The binder covered an exposed strand of bacterial type III pantothenate kinase, the partly hydrophobic helix beside it, and a neighbouring patch of loops. All structures and binding outcomes described here were computed, not measured.

Target sequence: MILVIDIGNTNIVLGVYEGDKLLHNWRLSTSRQSTTDEYGVMIYNLFTMTKLSVKDIEGVILSSVVPPIMHTMEMLCKKYLNKAPLIVGPGVKTGLNIRIENPREVGADRIVNAVAAIELYGGLKPLVVVDFGTATTFDVIDVKGNYIGGAIVPGIGISTEALYQRAAKLPRIELTKPKSVIGRNTVHSMQAGIIFGYAGQVDGIVDRITNEVGAEPTVIATGGMAELIASESRTIDTTNPLLTLEGLRLIYNRNKL

Starting binder, an 82-residue miniprotein: DDDDALEPEIFRVPDRRDRRKRNFYLARYNRNTLEADVYRMDMNLRDGSADYTYLETLRAGENTADPIQTLAQRAIRRLEAQ

Structure prediction before any mutation:
């Protein structure tokens, strides 16, 4: 079995694969202040809850956009799993051709998603990956499988929190889809603007990508908000909440000996 | 028991009185009931074990975006207010 770890700004997501089958996945909140041993106890207890043994892990792959936590998690893998992890970065075989001005500036998470998207959804059409994470990202893959660029906007969580933090008299809200785009109270107005606004943002950006690449892409959405936004988007073709974990599995397999 | 429907998340809440103190919690979200049981997680760093104390059950609505994250954030805010 292999352990795949996606270290994000908000969450650390873990998956255990046996071959191509995901057996379990877990979420930890990201904390720069947590120690190797604290994360070790968390992971040990998650394994125990699912009747897995750490000794059954034959290899580990990490992806991180948070450098201090990458080091902490690398030490965890060595101490608690007795494995040196494969870290997504320079020198790792991804199979992805990156055709932008500075390929090294593309975050590991976007590379991992692109690798998975090509494998699972690649064909005769361009691909667009929409990831509703801390940022909302659009990543464009041409018909030849080249990563050709994308767009980045503030994520839904950042936008929602900014309204609460920066606007007088606006409450903190939980995001639910209201019945109507015309909200009849402040909470419903904020919910409608965020949910329907992000669906419209996706459609508007995908329309511009379609015109620029000259063909209708396959649009794959991922991230915790993907299903709700997809229900209101006309351009999202499918959702895959496990896209990043699949990408990590694929990259691990390209690099194991 | 429907273990396949349970989605655990471990999260940390900063202590309002001592920001260096680390308080860990477990939320176990059930996709079928739309509920999360929240526990305080007391770590033993010497042997790697943890003790869990049930605190409360939280419920998401059917139209709640990202219910795991929403319930975890609700729990964090309630615990920070204590």

The first candidate put proline in place of Arg12, a residue on the binder's first strand that hydrogen-bonded to target Gln33 and, through its backbone, to target Ser29. This swap was expected to lower affinity sharply relative to the start. Proline held no steady contact, perhaps because it lacks the backbone NH used in strand pairing.

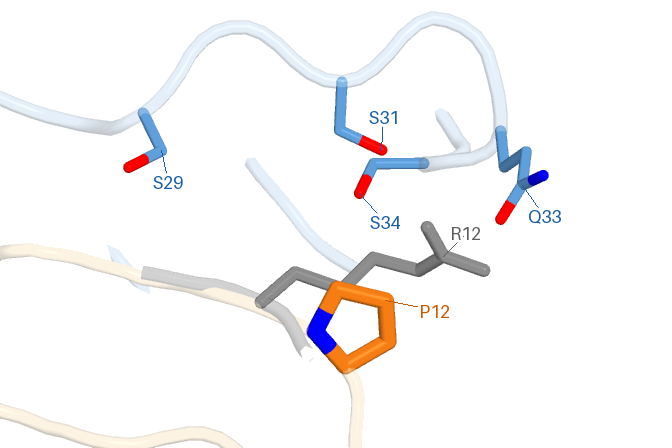
Proline (orange) in place of binder Arg12 (gray), with target Ser29, Ser31, Gln33 and Ser34 (blue). Throughout, dashed lines are the polar contacts of just the one model drawn; the text follows the consensus of the predictions, so the two can differ.

Next came glutamate in place of Phe11, lysine in place of Phe24 and tyrosine in place of Leu45. The old residues had, respectively, grazed target Ser29, rested against target Glu38 and Met42, and touched target Asp37 and Glu38. The short version: likely far worse binding. No reliable pose emerged, so contacts could not explain the loss.

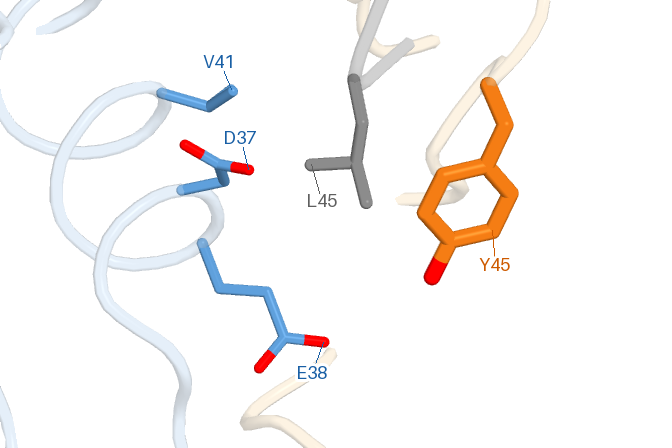
Tyrosine in place of binder Leu45, overlaid on the earlier pose beside target Asp37, Glu38 and Val41.

Another candidate had glutamate in place of Tyr52, valine in place of Ile68 and lysine in place of Arg77. On the target, the tyrosine had contacted Asn45 and Met49, the isoleucine Arg27, and the arginine Arg172 and Glu174. For this variant, predicted affinity declined. Glutamate and valine scarcely reached the target, and lysine lost the salt bridge to target Glu174, suggesting that the replacements were too short.

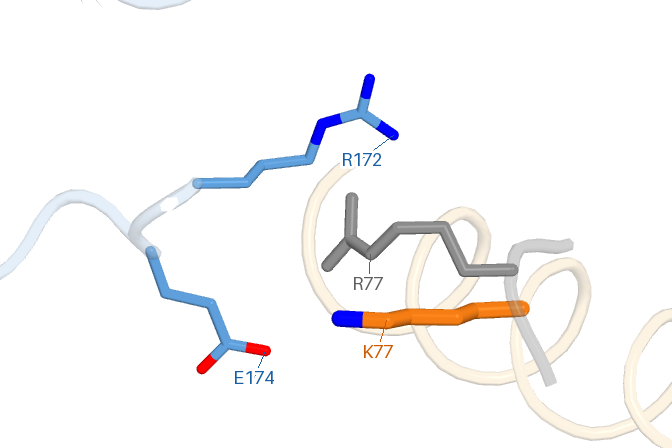
Lysine in place of binder Arg77, with target Arg172 and Glu174.

Glutamine in place of both Phe11 and Arg12, which lay by target Ser29, was combined with phenylalanine in place of Arg19, a loop residue without a steady partner. Incorporating these swaps was predicted to reduce affinity greatly. The modelled complex was too uncertain to show why.

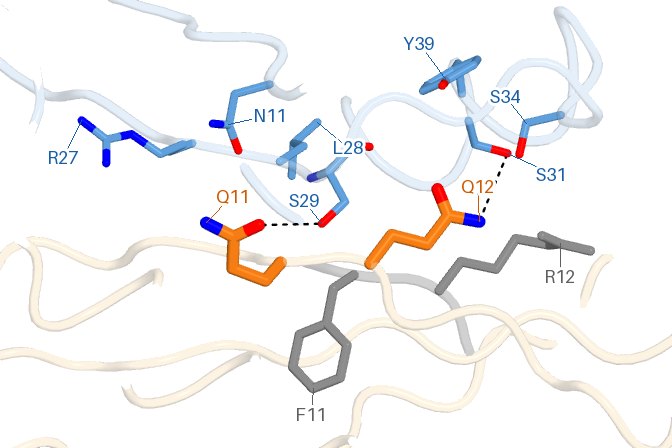
Glutamines in place of binder Phe11 and Arg12, near target Arg27, Leu28, Ser29 and Ser31.

Glutamate in place of Pro8, which lay against target Trp26 and Leu46, came with asparagine in place of Leu45, the neighbour of target Asp37 and Glu38. The pair was expected to lower affinity steeply. Lost hydrophobic contact was a possible cause, but there was no dependable pose to check.

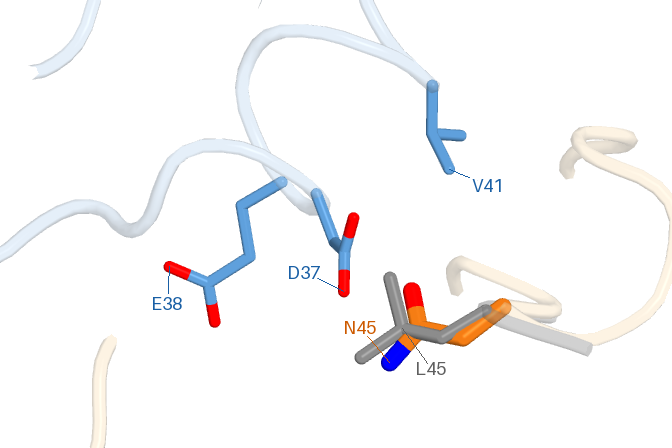
Asparagine in place of binder Leu45, overlaid on the earlier pose beside target Asp37, Glu38 and Val41.

The following candidate carried arginine in place of Pro8 and phenylalanine in place of Tyr52. The proline had touched target Trp26 and Leu46, while the tyrosine had hydrogen-bonded to target Asn45 and leaned on target Met49. The short version: likely better binding, and this became the current lead. Arginine kept proline's contacts and added a backbone hydrogen bond to target Arg27, plausibly extending the strand pairing. Phenylalanine lay against both of tyrosine's partners without the hydrogen bond. Neither swap was tested alone.

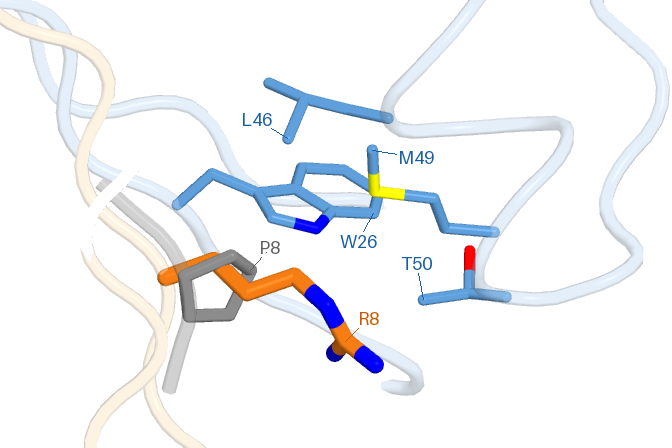
Arginine in place of binder Pro8, with target Trp26, Leu46, Met49 and Thr50.

That lead received arginine in place of Leu45, beside target Asp37 and Glu38, and glycine in place of Ala50, which brushed target Val41 and Asn45. For this variant, computed affinity declined sharply. Despite the nearby acids, arginine found no steady partner. Losing leucine's packing may have hurt, and flexible glycine may have loosened the binder's fourth strand.

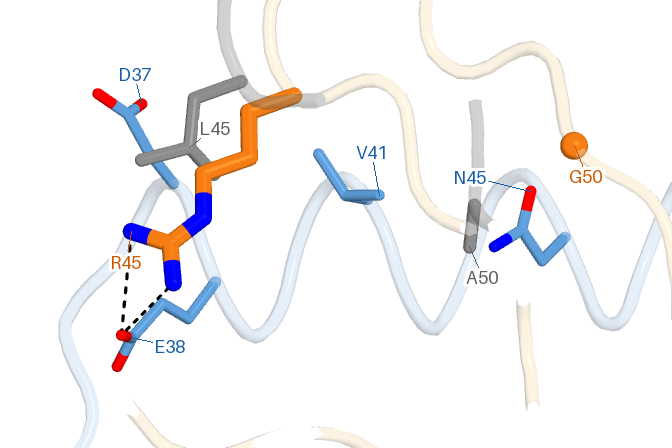
Arginine and glycine in place of binder Leu45 and Ala50, with target Asp37, Glu38, Val41 and Asn45.

Then came threonine in place of Leu26, leucine in place of Ala50 and serine in place of Ala65. On the target, the first original had touched Met49, the second had skimmed Val41 and Asn45, and the third had nestled among Leu175, Met225 and Leu228. Incorporating all three was predicted to reduce affinity severely. Without a trustworthy pose, the cause stayed unclear.

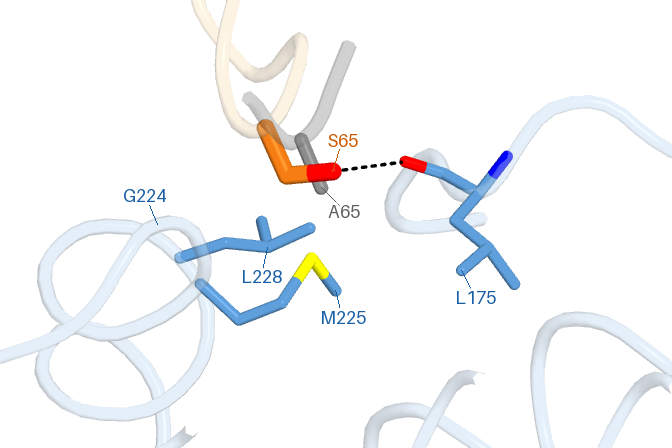
Serine in place of binder Ala65, with target Leu175, Gly224, Met225 and Leu228.

Asparagine in place of Arg12, then hydrogen-bonded to target Ser29 and Ser31, was paired with tryptophan in place of Gln69, a helix residue bonded to target Asn11 and Arg27. These swaps were expected to lower affinity greatly. Both newcomers made only glancing contact, so the missing hydrogen bonds may have contributed.

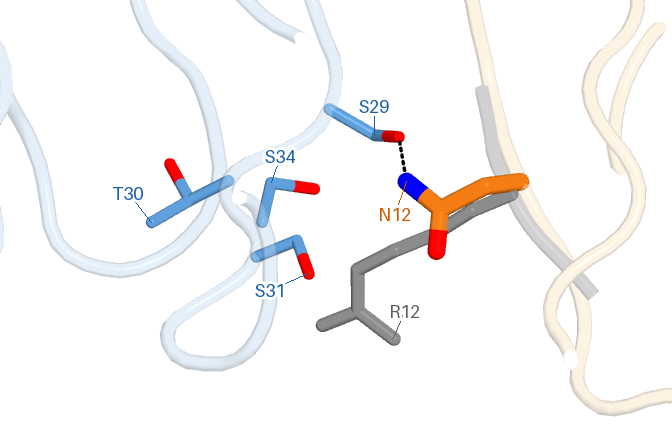
Asparagine in place of binder Arg12, with target Ser29, Thr30, Ser31 and Ser34.

A single swap put isoleucine in place of Glu9, which formed a salt bridge from the first strand to target Arg27. The short version: likely better binding, making this the current lead. Isoleucine still lay against that arginine, without the charge pairing. Its beta-branched side chain favors strands and may have steadied the binder's edge.

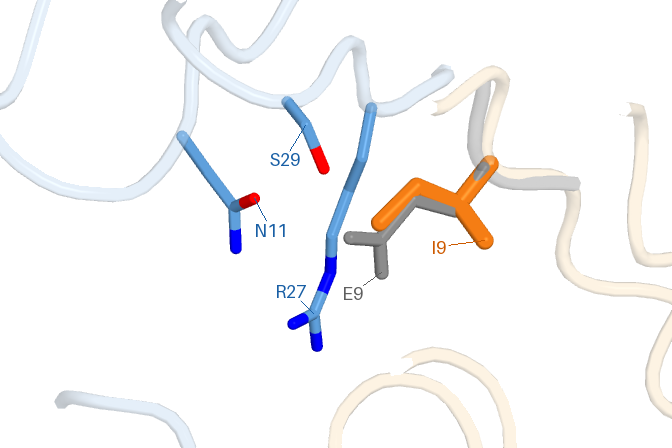
Isoleucine in place of binder Glu9, with target Asn11, Arg27 and Ser29.

The next candidate had tryptophan in place of Phe52, serine in place of Ala65 and leucine in place of Arg77. On the target, the phenylalanine had covered Asn45 and Met49, the alanine Leu175, Met225 and Leu228, and the arginine Arg172. For this variant, modelled affinity declined. Tryptophan kept only target Met49, and leucine hardly reached target Arg172. Serine added a hydrogen bond to the backbone of target Leu175, apparently too little to offset lost packing or the cost of burying a hydroxyl.

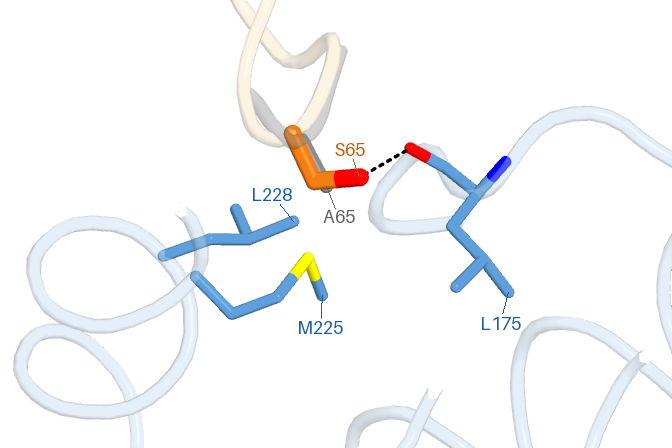
Serine in place of binder Ala65, with target Leu175, Met225 and Leu228.

Histidine in place of Arg12, by now only grazing the target, accompanied isoleucine in place of Gln69, still bonded to target Asn11. Incorporating them was predicted to leave affinity about the same, and neither was kept. Histidine hydrogen-bonded to target Ser29 and Thr30, while isoleucine traded glutamine's bond for contact with target Arg27. Contacts with target Asn45 also slipped, so gains and losses may have cancelled.

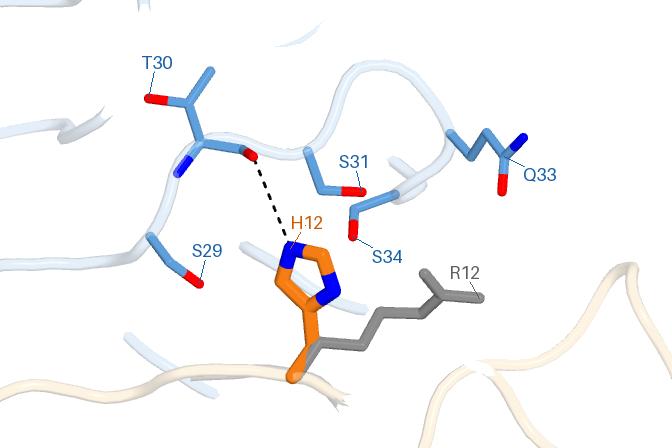
Histidine in place of binder Arg12, with target Ser29, Thr30 and Ser31.

Another candidate put isoleucine in place of Asp66, a loop residue that touched target Gly224 and formed a salt bridge with target Arg27. This was expected to lower affinity sharply. Isoleucine lay against target Glu174 instead. Although binder Glu7 picked up a bridge to the same arginine, the loop had probably lost an anchor.

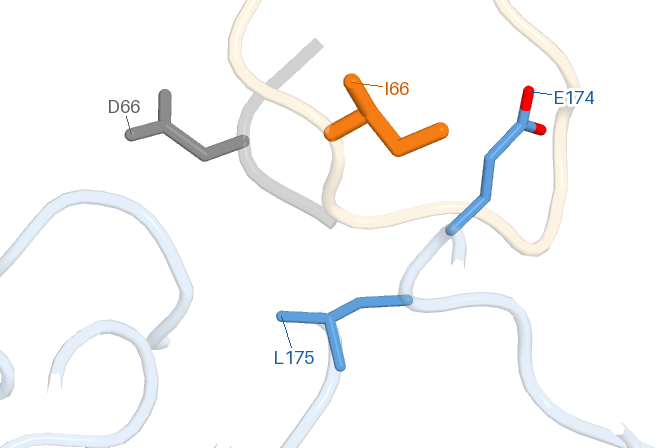
Isoleucine in place of binder Asp66, with the old binder overlaid on the new pose near target Glu174 and Leu175.

Glutamate in place of Asp3 and proline in place of Arg12, two residues with little or no target contact, joined tyrosine in place of Phe24, which rested on target Glu38 and Met42. The short version: likely better binding, and all three entered the current lead. Tyrosine preserved the ring's packing and added hydrogen bonds to target Ser34 and Glu38, while glutamate reached target His24. Either might explain the gain. Proline, costly earlier, was perhaps tolerable because this position had already lost its backbone bond to target Ser29.

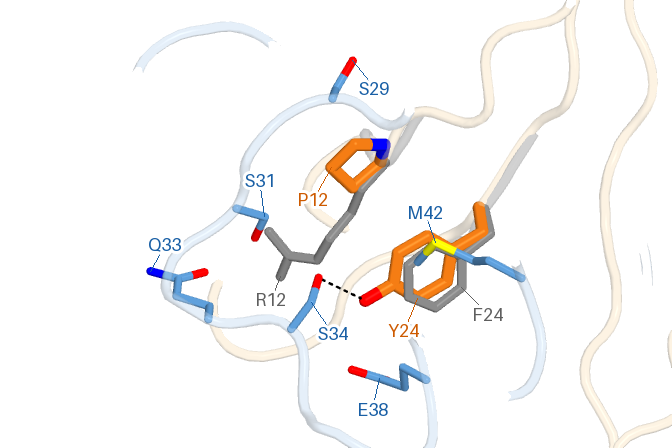
Tyrosine and proline in place of binder Phe24 and Arg12, near target Ser29, Ser34, Glu38 and Met42.

Phenylalanine was then tried in place of Ala65, which touched target Leu175 and Met225 and shared a backbone hydrogen bond with the former. For this variant, predicted affinity declined steeply. The residue kept those contacts and added target Ile156, Ile195, Leu228 and Ile229, so its contacts did not explain the result. Its bulk may have shifted the binder, which lost some packing on the target helix.

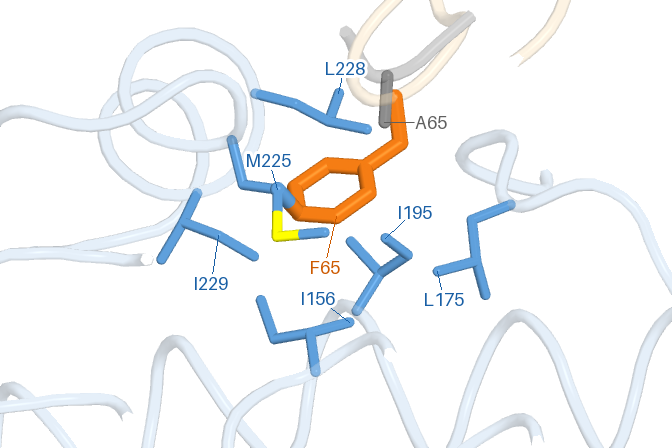
Phenylalanine in place of binder Ala65, among target Ile156, Leu175, Ile195, Met225, Leu228 and Ile229.

The best design carried Glu3, Arg8, Ile9, Pro12, Tyr24 and Phe52. It had a confidently modelled interface and was predicted to bind far better than the start.

Final sequence: DDEDALERIIFPVPDRRDRRKRNYYLARYNRNTLEADVYRMDMNLRDGSADFTYLETLRAGENTADPIQTLAQRAIRRLEAQ

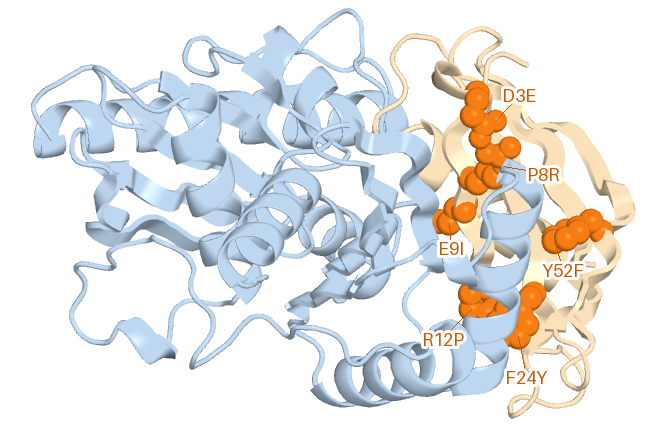
The final complex, with the target pale blue, the binder pale orange and the changed side chains as orange spheres.

Overall, the predictions favored a binder strand paired with target Arg27 and Ser29 through the backbone of binder Arg8 and Ile10, with isoleucine between them. Over the target helix, they favored hydrophobic cover from binder Ile10, Leu26, Met41, Met43, Leu45 and Phe52, plus polar links from binder Arg22 and Tyr24 to target Glu38. At the other patch, the best design retained a small alanine at binder position 65, acidic binder Asp66 facing target Arg27, and basic binder Arg74 and Arg77 facing target Glu174.

The predictions argued against a bulky ring at binder position 65, a hydrophobic replacement at 66, and proline where the backbone still made a hydrogen bond. Every candidate that replaced binder Leu45 also fared far worse, although each carried other swaps.